# A minibinder at the surface of Arp2/3 complex subunit 5

The target was actin-related protein 2/3 complex subunit 5 from Dimargaritaceae, or possibly one domain of it.

Target sequence: MAHRQIDVDILNNDRYIDEFEALSTQTPEEVEAQVQNKASTVRSALTRGNVQEALHLALENPPFGNRFASAQHLNGQLVMDVLSSTKTSDILSTVQALSQDEVDVLTKYIYHGLAHPATYNCGILLAWHEKVTEVGGLGTLVRMLTDNKALNA

Starting binder sequence: SEEEEEEEEEEEIFAEIIETFYAIEDVHAKIKKLRKSKDKKEAKKKIAIYKAEAEELLKEMNRLIELYLQ

Predicted starting complex, target first:
Amino acid sequence: MAHRQIDVDILNNDRYIDEFEALSTQTPEEVEAQVQNKASTVRSALTRGNVQEALHLALENPPFGNRFASAQHLNGQLVMDVLSSTKTSDILSTVQALSQDEVDVLTKYIYHGLAHPATYNCGILLAWHEKVTEVGGLGTLVRMLTDNKALNA
Amino acid sequence: SEEEEEEEEEEEIFAEIIETFYAIEDVHAKIKKLRKSKDKKEAKKKIAIYKAEAEELLKEMNRLIELYLQ
């Protein structure tokens, strides 16, 4: 029996065709420039003392994807700057102000950072992990695992 | 079959991730309770121990996640 080509059906779907074309139009340089522009807005919010605004901005349009390594590193640094600038007593309320999508993105950065202790401050990440799991629960972890499994298949 | 065996291994790793998540949650709950303790010196000692335990559990969690995503 011939194996049915699911990719043919997916590629003929207007939704998948649009997503594929959008992904193919961004270069690593364009994505890095977007993150550099984000960096200035995040830094501005931190200078004003608005860590909630800074975190929303840092978590927007995360540059996920293996060909965006420079942008990923830069955005990871921005997220860590916000986490480091937040008083421990304010972490829970800051996480509570995030949408579910933002909590999901933040969780990916926390686990990534905990896996790279030579690069990231794990004491800060542990404090945030406690509050993120309090707010996001098991569902956030499960979504992170299934999202990455589907993308890597 | 080989496909069934791989699926079973993934399910076992996923189950271990979930168990580790709840173990970490239990440790966080203990730390949270200790932060409200009136005996601040004794609580600080216990919190340090639980933070070290949480760090070890998170290392195991990251190892399991890496295996699961391979």

All structures and outcomes described here were computed, and none was measured.

## The first helix and the patch around target Leu138

The first mutant changed binder Phe21 to Glu and Glu25 to His, and was predicted to diminish binding greatly. Phe21 had lain against target Thr133, Gly137, Leu138 and Leu141. Glutamate kept the leucine contacts and hydrogen-bonded to target Tyr111, while His25 gave up a hydrogen bond to target Thr133. Placing a charge among leucines was probably costly, although the edits were not separated. The starting design remained the incumbent, the best so far and the basis for the next mutant.

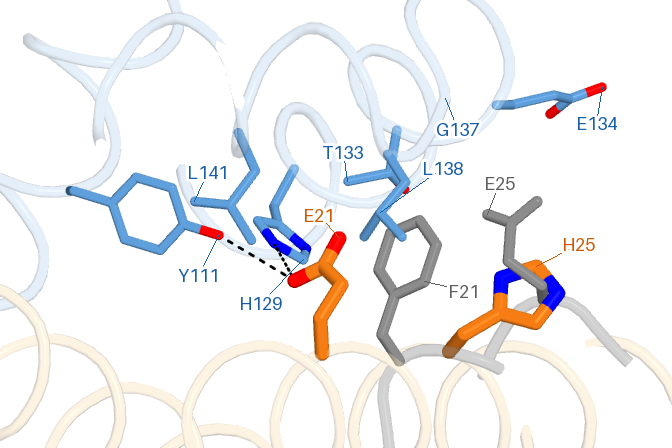
Phe21 to Glu and Glu25 to His near target Tyr111, Thr133 and Leu141, with old side chains gray, new ones orange and target residues blue. The close-ups each come from a single predicted structure, whose polar contacts are dashed; the description keeps to bonds found in a majority of the models.

Changing Ile18 to Val and Lys32 to Leu brought a large predicted loss, and the binder could not be placed reliably on the target. In the incumbent, Ile18 touched target Leu138 and Lys32 formed a salt bridge with target Glu134. Valine is shorter and leucine cannot pair with a charge, so either edit could have removed useful support.

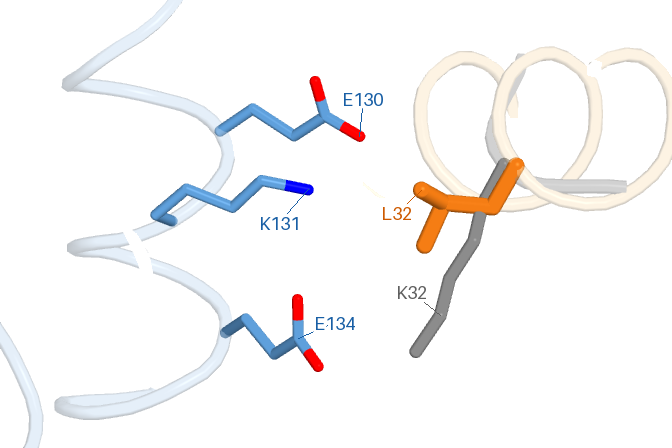
Lys32 to Leu, overlaid on the incumbent's pose beside target Glu130, Lys131 and Glu134.

Phe21 to Leu, Glu55 to Arg and Tyr68 to Phe together were predicted to diminish binding sharply. Leu21 reached only Leu141 of the target patch that the ring had covered. Arg55 found no lasting partner, and Phe68 preserved the tyrosine's contacts with target Leu145 and Lys149. Reduced coverage at position 21 seemed the likeliest cause, suggesting that hydrophobicity alone was insufficient there.

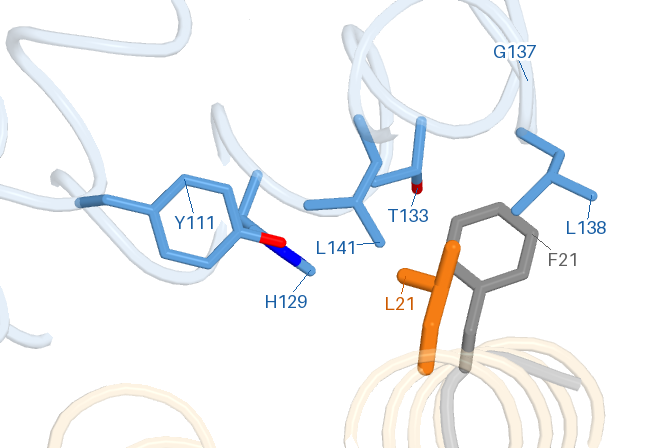
Phe21 to Leu opposite target Thr133, Gly137, Leu138 and Leu141.

## The surface around target Tyr111 and Leu145

On the second helix, Met61 to Gln and Leu69 to Phe produced a predicted gain. Met61 had rested against target Tyr111 and Leu141; glutamine left the leucine but stayed against the tyrosine and hydrogen-bonded to it. Position 69 exchanged target Asn148 for Ile10, Asn13 and Leu145. Either the polar match or the ring's broader surface could have helped. Both edits were carried forward in the new incumbent.

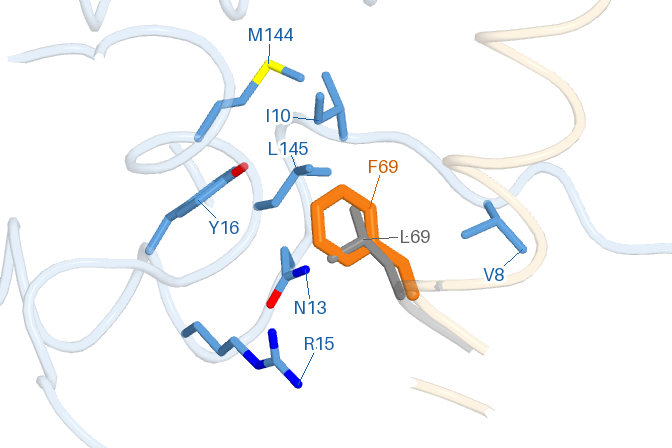
Leu69 to Phe near target Ile10, Asn13 and Leu145, with the old binder overlaid on the new pose.

The next mutant combined Leu58 to Ser, Asn62 to Asp and Tyr68 to Val, for a large predicted loss. No dependable bound arrangement emerged. Leu58 had nestled against target Tyr111, Leu114, Leu126 and His129, Asn62 had grazed the surface nearby, and Tyr68 had met target Leu145. Shrinking two side chains and adding a charge plausibly suited this largely nonpolar region poorly.

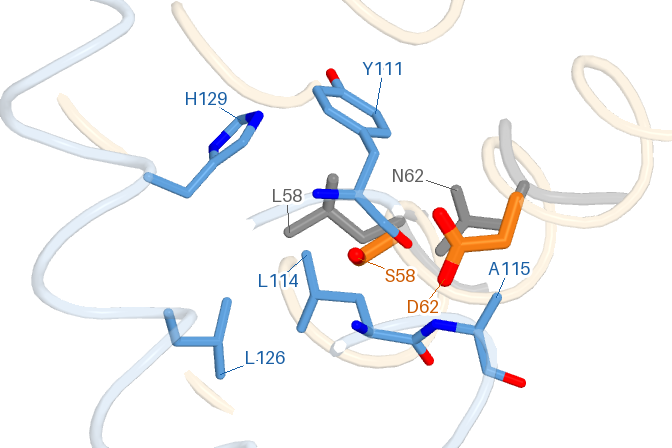
Leu58 to Ser and Asn62 to Asp, overlaid on the incumbent's pose near target Tyr111, Leu114 and Ala115.

Ile17 to Thr with Ile18 to Pro was also predicted to diminish binding greatly, leaving the binder's position uncertain. The isoleucines had contacted target Leu145 and Leu138, respectively. Threonine introduces polarity and proline interrupts a helix's backbone hydrogen bonding, so both the contact surface and the helix beneath it may have suffered.

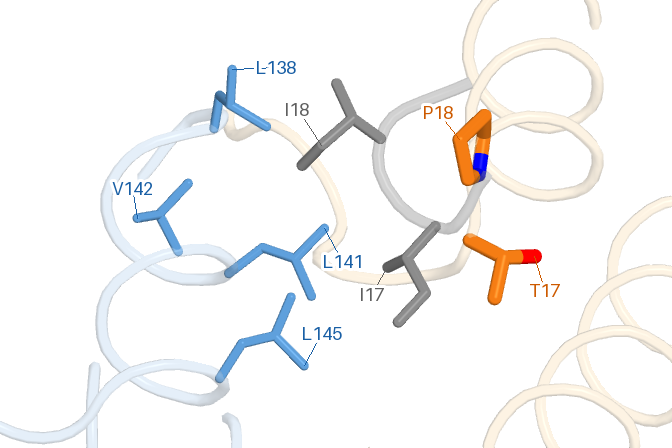
Ile17 to Thr and Ile18 to Pro, overlaid on the incumbent's pose opposite target Leu138 and Leu145.

A mutant carrying Phe14 to Ile, Ile17 to Gly and Glu66 to Met suffered a large predicted loss and yielded no trustworthy model of the complex. Previously, Phe14 had covered target Val142 and Leu145, Ile17 had shared that leucine, and Glu66 had touched target Val8. Lost nonpolar bulk and glycine's tendency to loosen helices were reasonable, though unproven, explanations.

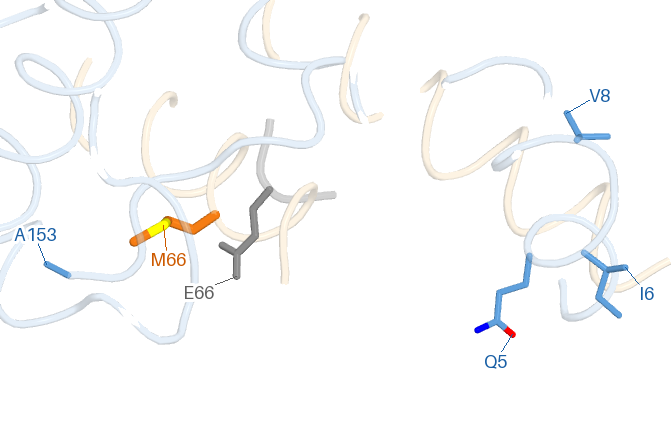
Glu66 to Met near target Gln5, Ile6 and Val8.

Ile18 to Met, Tyr68 to Leu and Phe69 to Leu left predicted binding essentially unchanged. Met18 extended beyond target Leu138 to Leu141 and Val142, and Leu68 maintained contact with target Leu145. Leu69 abandoned the ring's partners and returned to target Asn148. Gains and losses may have cancelled, or these positions may simply have tolerated the exchanges. The incumbent was retained.

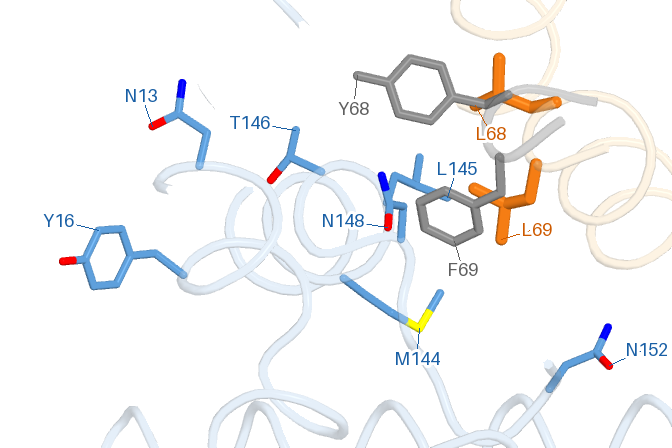
Tyr68 to Leu and Phe69 to Leu near target Asn13, Leu145 and Asn148.

With Ile24 to Leu, Ile31 to Met and Ile65 to Tyr, the predicted loss was large and the binding geometry unresolved. Ile24 and Ile31 had only brushed target His129 and Glu130, whereas Ile65 had sat against target Tyr111 and Leu145. A rigid tyrosine ring might have crowded that site, but no reliable contacts were available to confirm it.

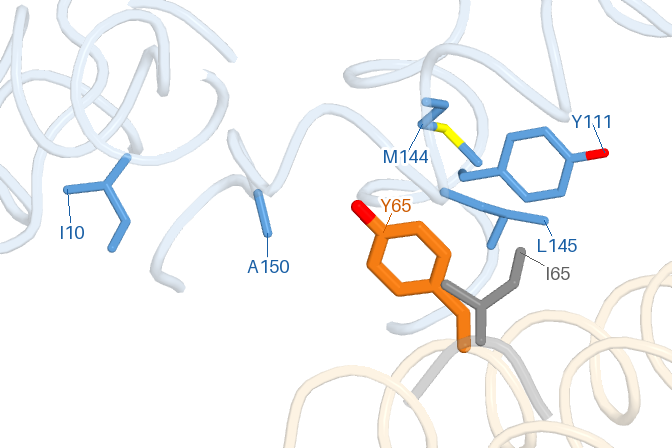
Ile65 to Tyr beside target Tyr111, Met144 and Leu145.

Ile49 to Ala, Asn62 to Ile and Ile65 to Met were together predicted to boost binding. Ile62 settled against target Tyr111, Leu114 and Ala115, which asparagine had merely skimmed. Met65 retained target Tyr111 and Leu145 and added Met144, while position 49 had no persistent target contact before or after. Closer nonpolar packing, perhaps aided by methionine's flexibility, offered an explanation. All three edits passed into the new incumbent.

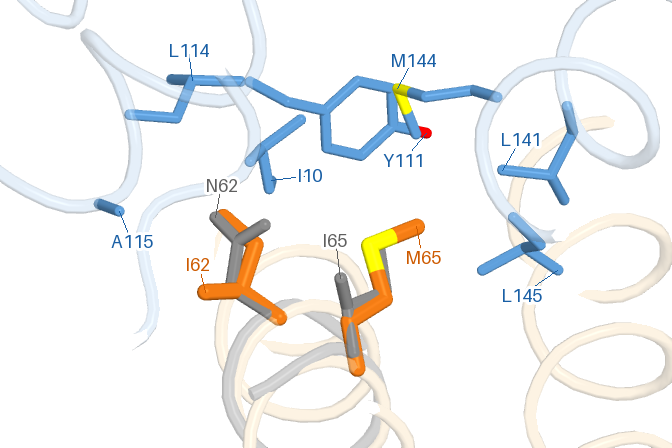
Asn62 to Ile and Ile65 to Met opposite target Tyr111, Leu114, Ala115 and Met144.

Enlarging Phe21 to Trp and Gln61 to Tyr was predicted to diminish binding severely, with no credible placement of the binder. Phe21 had fitted against the target patch around Gly137, and Gln61 had hydrogen-bonded to target Tyr111. The larger side chains may have exceeded the available room, and the glutamine's bond may also have been missed.

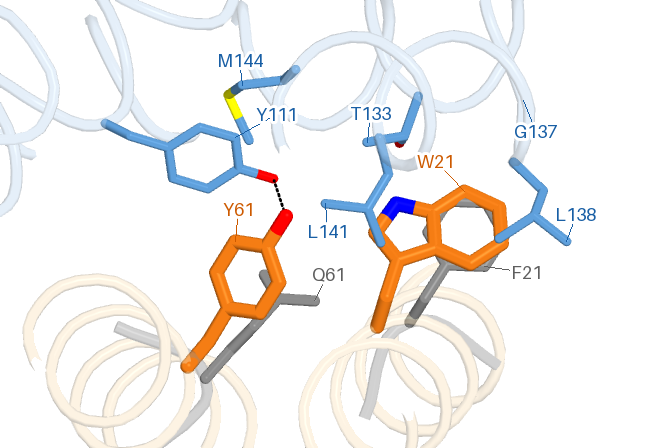
Phe21 to Trp and Gln61 to Tyr near target Tyr111, Gly137 and Leu141.

## The target helix from Leu126 to Glu134 and its neighbors

Glu25 to Gln and Arg35 to Leu gave a large predicted loss. The hydrogen bond from position 25 to target Thr133 disappeared, as did the salt bridge from position 35 to target Glu130. The binder shifted, and its Ile62 left target Ala115. Arg35 had also been near the like-charged target Lys131, but any relief from that repulsion apparently failed to compensate.

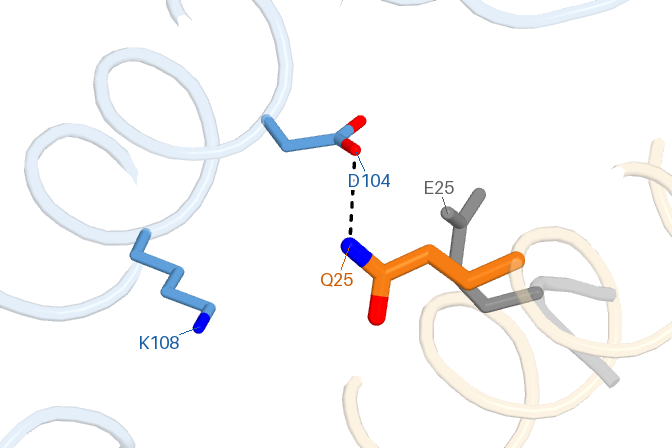
Glu25 to Gln with target Asp104 and Lys108, the old binder overlaid on the new pose.

The combination of Ile17 to Leu, Ile18 to Met and His28 to Lys was predicted to diminish binding. Leu17 kept target Leu145, and Met18 again spread across target Leu138, Leu141 and Val142. Position 28 traded contact with target Glu130 for a hydrogen bond to Thr133. Meanwhile, binder Phe21 and Glu25 lost that threonine, and Lys32 lost its salt bridge to target Glu134. This rearrangement may have outweighed the additions, which included a salt bridge from binder Glu10 to target Arg15.

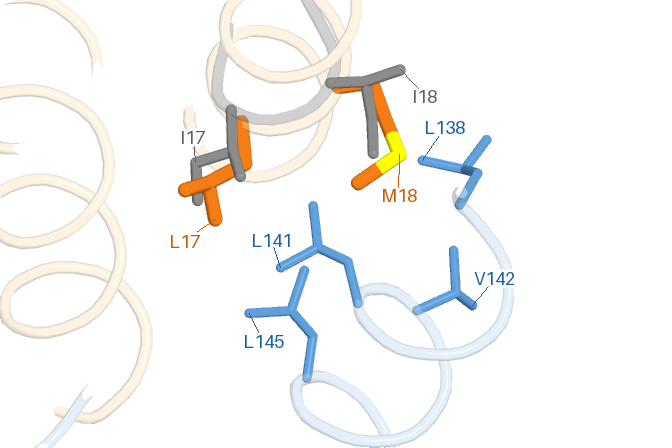
Ile17 to Leu and Ile18 to Met opposite target Leu138, Leu141, Val142 and Leu145.

Changing His28 to Tyr and Ala54 to Val yielded a predicted gain. Where histidine had rested on target Glu130, tyrosine spanned His129, Glu130 and Thr133 and hydrogen-bonded to His129. Val54 engaged target Leu126, which alanine had not, and binder Lys51 joined it there. Broader coverage of this helix probably helped, even though the bond from Glu25 to target Thr133 was lost. This mutant became the incumbent.

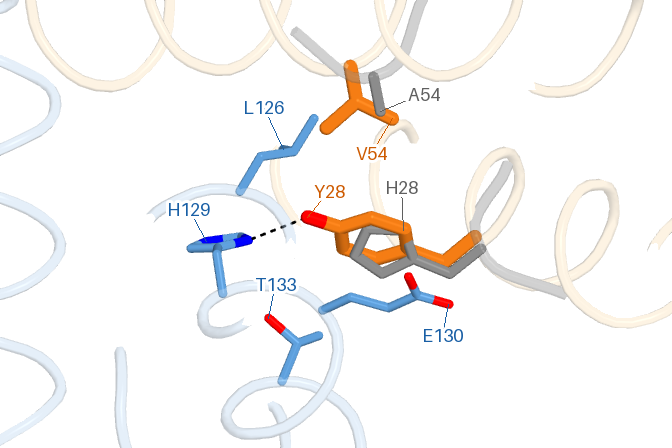
His28 to Tyr and Ala54 to Val beside target Leu126, His129, Glu130 and Thr133.

Val54 to Ile paired with Leu58 to Lys was predicted to diminish binding greatly, and the complex could not be modelled with confidence. Val54 had touched target Leu126, while Leu58 had lain against target Tyr111, Leu114 and His129. Burying a charge at position 58 was the more obvious liability, although crowding by Ile54 could not be excluded.

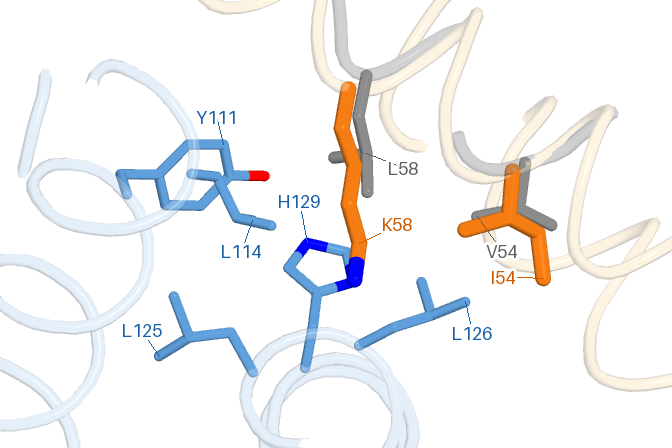
Val54 to Ile and Leu58 to Lys, overlaid on the incumbent's pose near target Leu114, Leu126 and His129.

Tyr28 to Lys and Lys51 to Met resulted in a predicted loss. Lys28 hydrogen-bonded to target Thr133 but reproduced neither the ring's packing nor its bond to target His129. Binder positions 51 and 54 both lost touch with target Leu126. As in the earlier Lys28 mutant, the new hydrogen bond appeared to be a poor exchange for the contacts surrendered.

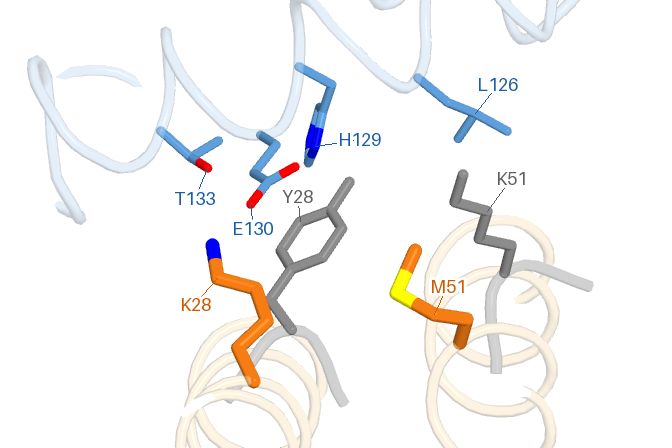
Tyr28 to Lys and Lys51 to Met near target Leu126, His129 and Thr133.

Together, Tyr28 to His, Ile31 to Met and Leu58 to Gln were predicted to diminish binding. His28 kept only target Glu130, which position 31 still scarcely reached. Gln58 hydrogen-bonded to target His129 but lost the leucine's packing, and binder Met65 drew away from target Leu141 and Leu145. Thinner packing by both binder helices was the probable cause, and the incumbent stood.

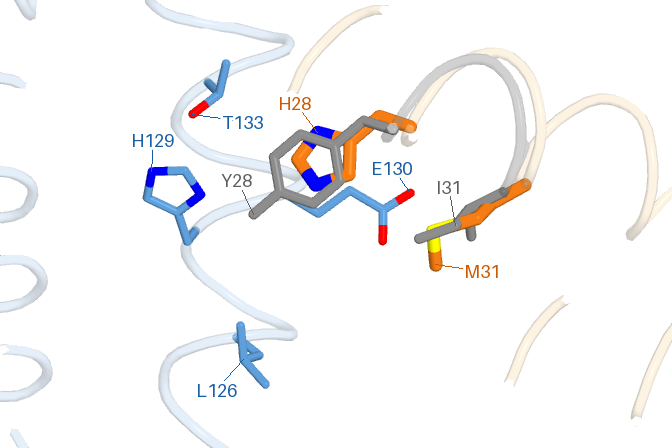
Tyr28 to His and Ile31 to Met beside target His129, Glu130 and Thr133.

## The interface as a whole

The best design carried His28 to Tyr, Ile49 to Ala, Ala54 to Val, Met61 to Gln, Asn62 to Ile, Ile65 to Met and Leu69 to Phe. It showed a large predicted gain over the starting binder, with a confidently modelled interface.

Final binder sequence: SEEEEEEEEEEEIFAEIIETFYAIEDVYAKIKKLRKSKDKKEAKKKIAAYKAEVEELLKEQIRLMELYFQ

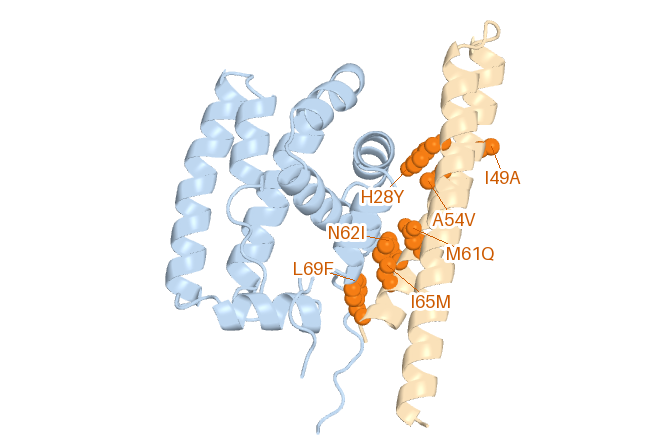
The final complex, with the target pale blue, the binder pale orange and side chains that differ from the start as orange spheres.

The predictions favored a broad nonpolar face built from both binder helices. On the first, Phe14, Ile17, Ile18 and Phe21 covered the target patch formed by Leu138, Leu141, Val142 and Leu145. On the second, Leu58, Ile62 and Met65 gathered around target Tyr111, with Gln61 supplying a neutral hydrogen-bonding partner. The small hydrophobe Val54 met target Leu126, while Tyr68 and Phe69 met target Leu145 and seemed more replaceable. Along the polar edge, the favored arrangement set the ring of Tyr28 against target His129 and kept the positive charges of Lys32 and Arg35 opposite target Glu134 and Glu130.

Because every mutant combined edits, these individual preferences remained inferences. With that caution, the predictions argued against smaller, larger or charged replacements for binder Phe21, polar or charged residues at 58, lysine at 28, tyrosine at 61 or 65, helix breakers at 17 and 18, and removal of the charges at 32 and 35. New hydrogen bonds accompanied predicted gains when the surrounding packing was largely preserved or extended, and predicted losses when they came at its expense.